A tryptophan on a β-strand was the landmark of this site on the catalytic subunit of bacterial molybdopterin synthase, an enzyme of molybdenum cofactor biosynthesis. Around it lay a second tryptophan, a tyrosine, a methionine and several glutamates, and facing it was a 79-residue minibinder. All structures here were computed, and each verdict rested on a prediction about the interface, with no affinity measured.

Target sequence: MDRVTSHKSRTTIRSSKEPSPSKKKEVRRTRDTDFFKITSQKIKIEEVIRKVFDAEAGALVVFIGTVRKTSRGREIKYLEYEAYKEMALKEFRKIAKVIKESWNIRRLAIVHRLGKLNLGEASVLIAVSAPHRKEAYQASRYIIEKLKQSIPIWKKEVWEGGEEWIQGS

Starting binder: MEEVKVKLEGKEQTVEAFKSEDGKRLTFAVTASNGNLIALMLDLETKQVVAKMVSNNGKPVKYKAYLDEDGIVVVEPAE

Backbone model:
Amino acid sequence: MDRVTSHKSRTTIRSSKEPSPSKKKEVRRTRDTDFFKITSQKIKIEEVIRKVFDAEAGALVVFIGTVRKTSRGREIKYLEYEAYKEMALKEFRKIAKVIKESWNIRRLAIVHRLGKLNLGEASVLIAVSAPHRKEAYQASRYIIEKLKQSIPIWKKEVWEGGEEWIQGS
Amino acid sequence: MEEVKVKLEGKEQTVEAFKSEDGKRLTFAVTASNGNLIALMLDLETKQVVAKMVSNNGKPVKYKAYLDEDGIVVVEPAE
């Protein structure tokens, strides 16, 4: 059963005699089923996973990126993440559109942490729910690959001998 | 509001920039004529472009970027 949404159901009290200067894409299915967040705070893993619970989903796939001790032959003290937030959020929305056009999924969450992260802390959590596991896996893999390719979220690796901003995820 | 002057494909433009929480960096983006969106991060202390990301439909185009003596971020294809 398709959801049918009236353009005027939310503005029934507002006068229809004055047209809005511009109509944004008000009905964005990605908002109702998607949870995107870029935050300086620790990722609340369980809370994010609950965002993708859905009565019509029989599978939920979670990917968590964590801070490794070793990178590029160096012993990492900590990472620092920075982002161009508005572009990153727009890219998350593009990703959501593609996966919903490509696979039958139910809900999607992408949360990325910024700032200083100590070893073992979660930098990113991706969760996808779908009726069945195949599409949940396919969609989650697509998101992970796109994060590496086109999302302006950068990490700085800090080690005893120096520091360096790393291109790409 | 922060702004940065960017030169790309011979065209100079001013774009909105966003300062990091610690005030040390600016992030901003420009669009190339082929539709590539190029996000950049400028370190205000070192005056270096320290990160970039290109968002296109999977076709990679490499760019180099630097701050020139006139305070303009120059963005050029690298290869």
């Amino acid at each position: 059963m398709d959801r049918v949404t009236s353009h005027k159901s939310r503005t029934t009290i507002r006068s229809s005699k004055e047209p809005s200067p511009s109509k944004k894409k008000e009905v964005r299915r990605t908002r109702d089923t998607d949870f995107f967040k870029i935050t300086s705070q620790k990722i609340k893993i369980e809370e994010v996973i609950r965002k993708v619970f859905d009565a019509e989903a029989g599978a939920l796939v979670v990917f968590i990126g964590t801070v490794r001790k070793t990178s590029r032959g160096r012993e990492i003290k900590y990472l620092e993440y920075e982002a161009y937030k508005e572009m990153a959020l727009k890219e998350f929305r593009k990703i959501a559109k593609v996966i919903k056009e490509s696979w039958n999924i139910r809900r999607l969450a992408i949360v990325h942490r910024l700032g200083k992260l100590n070893l073992g802390e979660a930098s990113v959590l991706i969760a996808v729910s779908a009726p069945h596991r195949k599409e949940a896996y396919q969609a989650s893999r697509y998101i992970i690959e796109k994060l590496k390719q086109s999302i302006p979220i950068w990490k700085k690796e800090v080690w005893e001998g120096g520091e360096e901003w790393i291109q790409g995820s | 509001m922060e702004e940065v002057k960017v030169k790309l494909e011979g065209k100079e433009q001013t774009v909105e920039a966003f300062k990091s929480e610690d005030g040390k960096r600016l992030t901003f983006a420009v669009t190339a004529s082929n539709g590539n969106l190029i996000a950049l991060m400028l370190d205000l202390e070192t005056k270096q472009v320290v990160a970039k990301m290109v968002s296109n439909n999977g076709k990679p185009v490499k760019y180099k970027a630097y701050l020139d003596e006139d305070g303009i971020v120059v963005v050029e294809p690298a290869e």

In the starting model, the binder laid its strands across the target's Trp154, the landmark, and across the target's Trp165, Tyr84 and Met87. Every substitution below was made in the binder, and each mutant was compared with the parent, meaning the best design up to that point.

The first mutant carried p.Thr27Ile, on the binder's third strand, where threonine had rested against the target's Tyr84. It outperformed the starting design in silico and became the parent. Isoleucine kept that contact and also reached the target's Glu82 and Trp154. Both side chains are β-branched and suit a strand, so the gain plausibly came from the extra nonpolar surface.

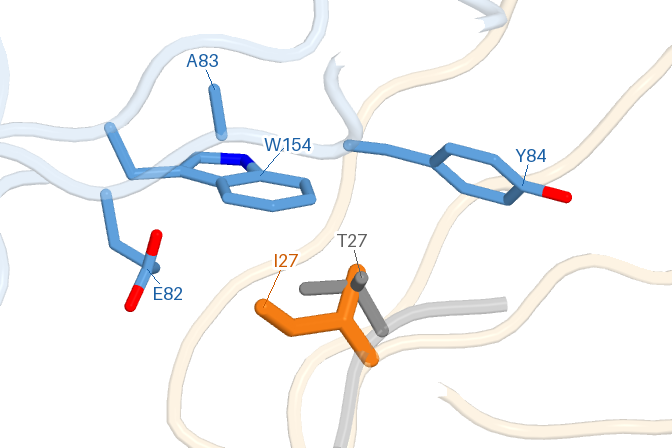
The p.Thr27Ile substitution by target Glu82, Ala83, Tyr84 and Trp154, with the old side chain gray, the new one orange and target residues blue. Throughout, dashed lines are the polar contacts of just the one model drawn; the description keeps to bonds found in a majority of the models.

Further along that strand, p.Ala29Ser replaced a methyl group that also lay against the target's Tyr84. The mutant ran level with the parent in silico and was not kept. Serine packed against the same ring, and its hydroxyl apparently neither helped nor hindered.

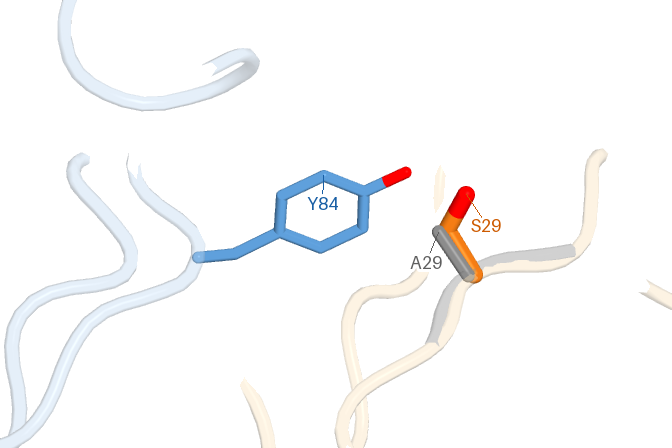
The p.Ala29Ser substitution beside target Tyr84.

On the fifth strand, p.Met53Gln altered a residue touching the target's Ser150, Ile151, Pro152 and Trp154. Performance in silico was essentially unchanged, and methionine stayed. Glutamine, similar in length but polar, touched the same residues, suggesting that this spot did not need a hydrophobic side chain.

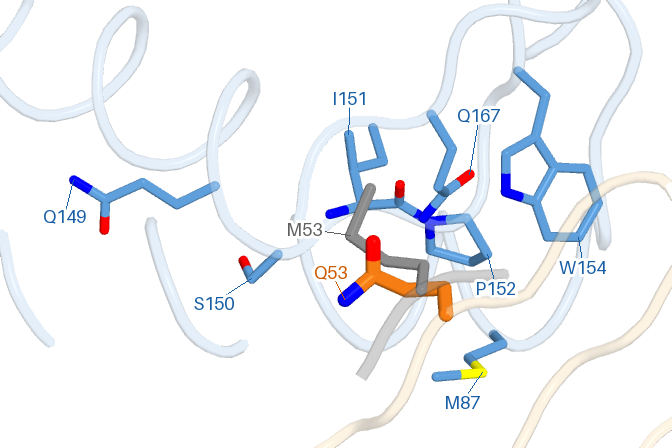
The p.Met53Gln substitution among target Met87, Gln149, Ser150, Ile151, Pro152, Trp154 and Gln167.

The substitution p.Arg25Ile removed a third-strand arginine that formed salt bridges with the target's Glu80 and Glu82, packed against its Trp165 and sat near its like-charged Lys156. This mutant underperformed in silico and was dropped. Isoleucine retained only the Trp165 contact. Elsewhere, the binder's Ile27 left the target's Trp154, and binder Val50 and Lys52 lost backbone hydrogen bonds to target Gln167 and Trp154, respectively. A long, positive side chain probably mattered because it could satisfy the acids and lie along the indole at once.

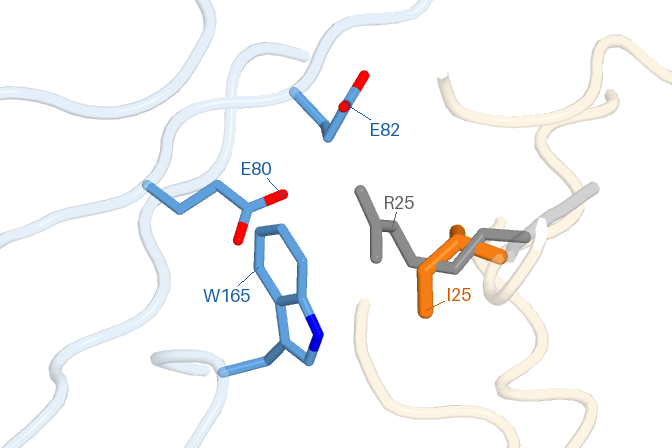
The p.Arg25Ile substitution near target Glu80, Glu82 and Trp165.

The next mutant combined p.Glu21Ala, p.Ile27Gln, p.Ala51Arg and p.Lys52Glu. In the parent, the loop residue Glu21 had grazed the target's Ser40 and Glu82, and Ile27 had packed against the target's Glu82, Tyr84 and Trp154. On the fifth strand, Ala51 had touched that tryptophan and Lys52 had shared a backbone hydrogen bond with it. The combination underperformed badly in silico and was discarded.

The binder shifted, and its Ala21 made no lasting contact. Its Gln27 still touched the target's Trp154 but exchanged Tyr84 packing for hydrogen bonds to Glu82 and the Ala83 backbone. Binder Arg51 hydrogen-bonded to target Gln167, Gly168 and Ser169, while binder Glu52 lay against target Ile151 and Pro152. The new polar contacts may not have repaid the packing lost at the target's Tyr84 and Met87, though no single substitution could be blamed.

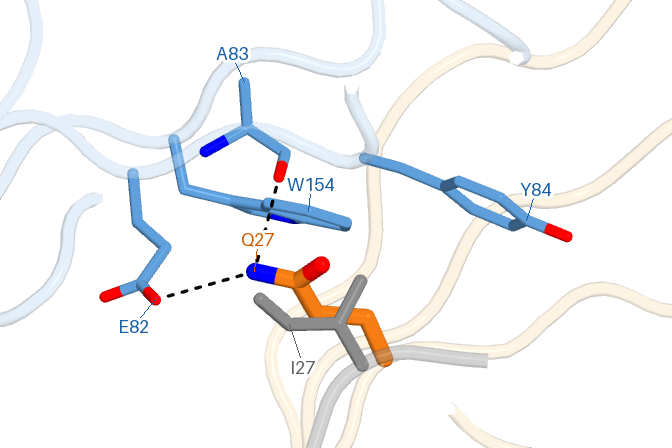
The p.Ile27Gln substitution with target Glu82, Ala83, Tyr84 and Trp154.

In the loop after the fifth strand, p.Ser55Gly deleted a side chain that had hydrogen-bonded to the target's Glu91. In silico, the mutant outperformed the parent, and glycine was carried forward. It only brushed the target's Glu91 and Ser150, but other contacts rearranged. Binder Asp43 gained a hydrogen bond and packing with target Trp165, and binder Arg25 settled against target Glu82 and away from Lys156. Meanwhile, binder Ile27 and Ala39 lost touch with target Trp154 and Met87, respectively. Glycine's small size and backbone freedom may have let the binder seat itself better.

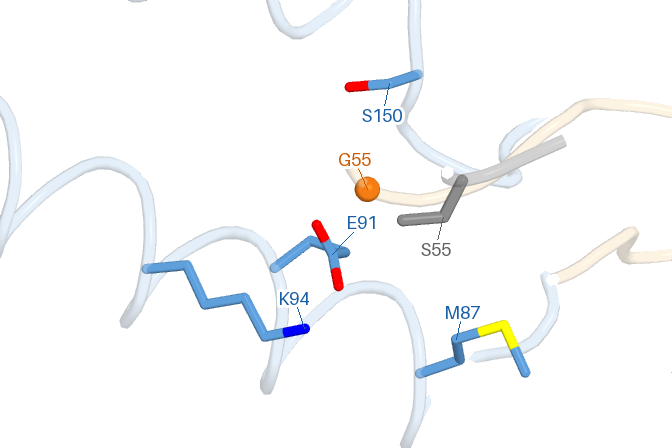
The p.Ser55Gly substitution near target Met87, Glu91, Lys94 and Ser150.

Another mutant brought together p.Arg25Gln, p.Phe28Leu, p.Leu40Trp and p.Gly55Lys. Arg25 had engaged the target's Glu80, Glu82 and Trp165. The strand residues Phe28 and Leu40 had only skimmed the target's Tyr84 and Trp154, respectively, and Gly55 had sat lightly by its Glu91 and Ser150. The mutant underperformed by a wide margin in silico, so the parent stood.

In a shifted pose, binder Gln25 had no salt bridges and scarcely reached target Trp165, while binder Leu28 and Trp40 remained marginal. Binder Lys55 paired with target Glu91 and packed against Ser150, but approached the positive Lys94. Losing the arginine was a likely contributor, given the earlier isoleucine result, although the other substitutions could have added to the damage.

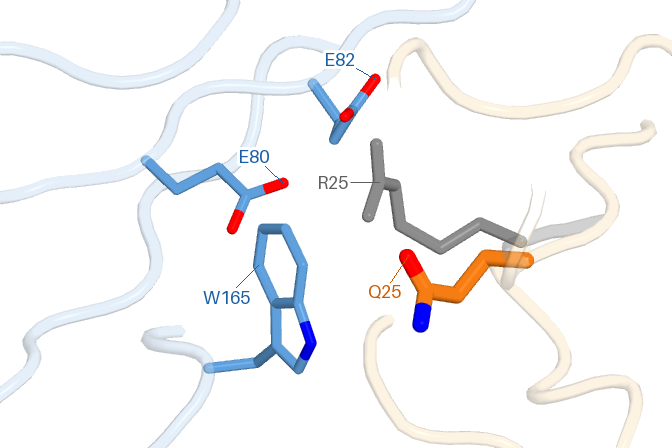
The p.Arg25Gln substitution near target Glu80, Glu82 and Trp165.

Then came p.Ile27Thr, p.Thr46Ser, p.Met53Arg and p.Asn56Glu together. Ile27 had packed against the target's Glu82 and Tyr84. The others had made only glancing contacts in this parent: Thr46 with target Glu163, Met53 with target Gln149 and Ser150, and Asn56 with target Lys146. This set outperformed the parent in silico, and all four were retained.

The restored Thr27 touched only the target's Tyr84, Ser46 had no stable partner, and Arg53 stayed peripheral. In the binder's loop, Glu56 hydrogen-bonded to target Tyr142 and packed against Lys146, and Gly55 formed a backbone-to-backbone hydrogen bond with target Ser150. Binder Lys52 traded packing on target Pro152 for a hydrogen bond to the Ile153 backbone. Closer docking of this stretch might explain the gain, but no substitution could be credited alone. Isoleucine at binder position 27 was evidently dispensable in this setting.

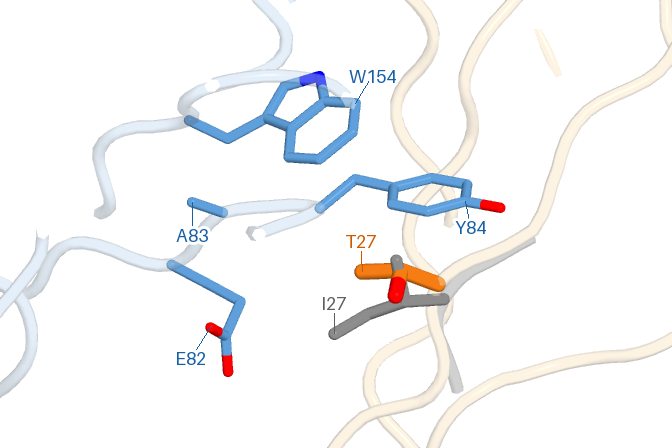
The p.Ile27Thr substitution with target Glu82, Ala83, Tyr84 and Trp154.

On the second strand, p.Phe18Tyr added a hydroxyl to a ring that leaned on the target's Tyr84. The mutant matched the parent in silico without displacing it. Tyrosine made the same contact, so the shared aromatic ring was presumably sufficient.

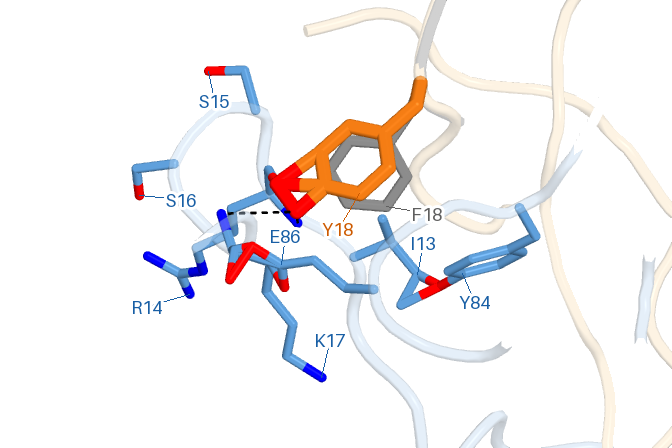
The p.Phe18Tyr substitution, with the parent superposed on the mutant's pose, near target Ile13, Arg14, Ser15, Ser16, Lys17, Tyr84 and Glu86.

With p.Ser20Arg, a long cation replaced a loop serine that had just reached the target's Glu82. No real difference emerged in silico, and serine remained. Arginine packed against that glutamate and formed a salt bridge with the target's Glu86. However, binder Asp22 now lay near target Glu82, and binder Arg25 near target Lys156, and these like-charge pairings may have offset the benefit.

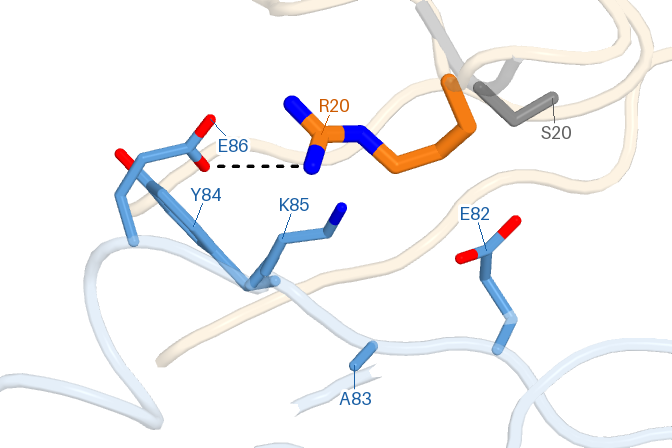
The p.Ser20Arg substitution by target Glu82, Ala83, Tyr84, Lys85 and Glu86.

The substitution p.Ala65Gln lengthened a sixth-strand residue that had been in faint contact with the target's Gln167. It tied with the parent in silico and was set aside. Glutamine hydrogen-bonded to Gln167, but binder Gly55 and Glu56 lost their hold on target Ser150, Tyr142 and Lys146, which looked like an even exchange.

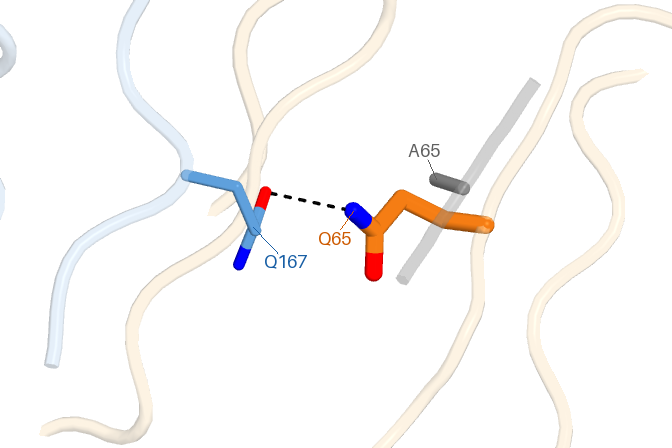
The p.Ala65Gln substitution beside target Gln167.

In p.Phe18His, the phenyl ring against the target's Tyr84 gave way to a smaller, more polar one. The two designs performed about equally in silico, and phenylalanine was kept. Histidine packed against the tyrosine too, suggesting that various flat rings could serve.

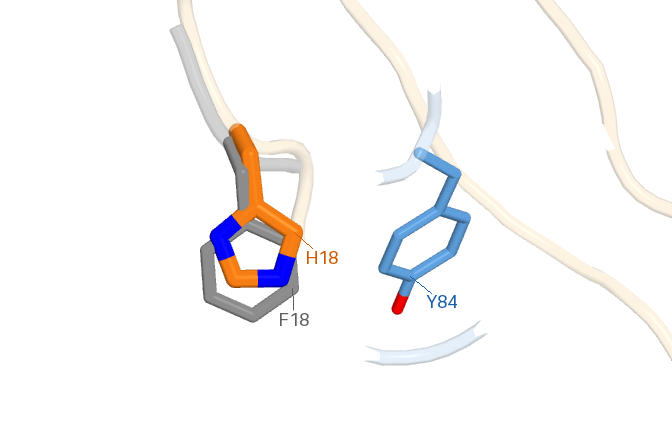
The p.Phe18His substitution beside target Tyr84.

On the fourth strand, p.Met41Glu introduced an acid where methionine had packed against the target's Trp154 and Trp165. The mutant severely underperformed in silico and was rejected. The binder adopted a different pose, in which its Glu41 touched the target's Tyr84 instead. Burying a carboxylate against two indoles, near an already acidic patch, was probably too costly to preserve the original arrangement.

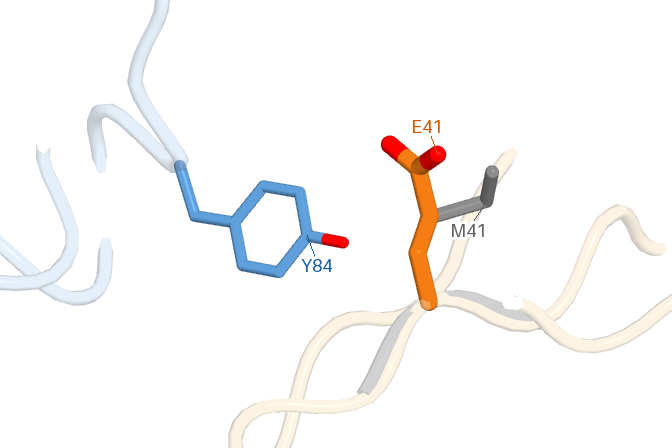
The p.Met41Glu substitution and target Tyr84, with the parent superposed on the mutant's pose.

A further mutant joined p.Gln13Glu, p.Phe18His, p.Glu56Asn and p.Glu69Lys. Gln13 and Glu69 had no persistent target contacts, Phe18 had rested on the target's Tyr84, and Glu56 had engaged the target's Tyr142 and Lys146. In silico the result was a draw, and none was adopted. Binder Glu13 and Lys69 stayed out of contact, and His18 kept the ring packing. Binder Asn56 reproduced both the hydrogen bond and the packing of glutamate, so a negative charge seemed unnecessary there.

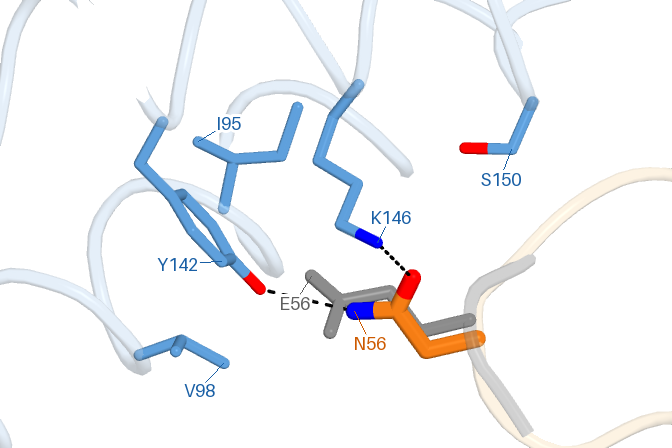
The p.Glu56Asn substitution near target Ile95, Val98, Tyr142, Lys146 and Ser150.

The substitution p.Ala29Ser was also tried in this parent, where alanine only skirted the target's Tyr84 and Met87. It proved neutral in silico, and alanine stayed. Serine touched both just as lightly, consistent with a position that accepted either small residue.

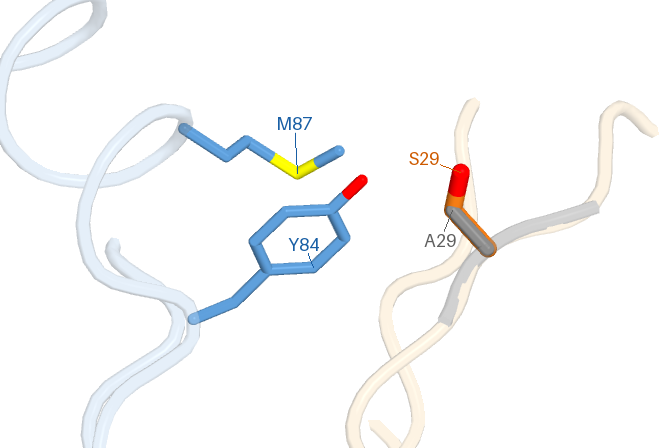
The p.Ala29Ser substitution near target Tyr84 and Met87.

The best design overall therefore differed from the start by p.Thr46Ser, p.Met53Arg, p.Ser55Gly and p.Asn56Glu. It greatly outperformed the starting binder in silico, and its interface was predicted with confidence.

Final binder: MEEVKVKLEGKEQTVEAFKSEDGKRLTFAVTASNGNLIALMLDLESKQVVAKRVGENGKPVKYKAYLDEDGIVVVEPAE

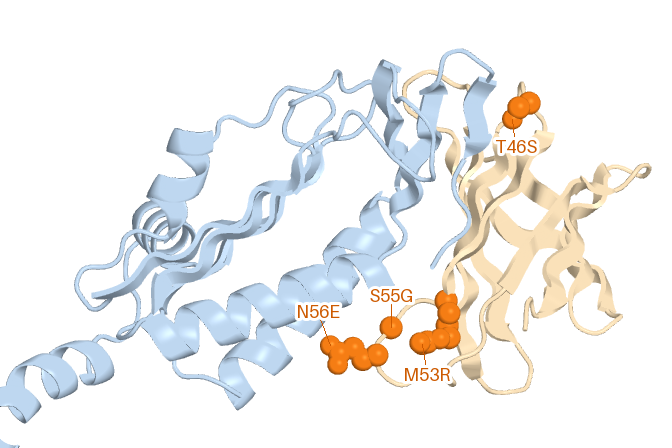
The final complex, with the target pale blue, the binder pale orange and side chains that differ from the start shown as orange spheres.

Taken together, the predictions favored a nonpolar cover for the target's Trp154 and Trp165, supplied by binder Met41 with Ala39 and Val50, and arginine at binder position 25 to meet the target's Glu80 and Glu82. Against the target's Tyr84, they accepted phenylalanine, tyrosine or histidine at binder position 18 and threonine or isoleucine at 27. They favored glycine at binder position 55, close to the target's Ser150 backbone, followed by glutamate or asparagine to hydrogen-bond with the target's Tyr142. Binder position 53 tolerated long polar side chains, and 29 took alanine or serine. The changes to avoid, by these predictions, were an acid at binder position 41 and loss of the positive charge at 25, while added salt bridges or hydrogen bonds brought no net gain when they disturbed the contacts already in place.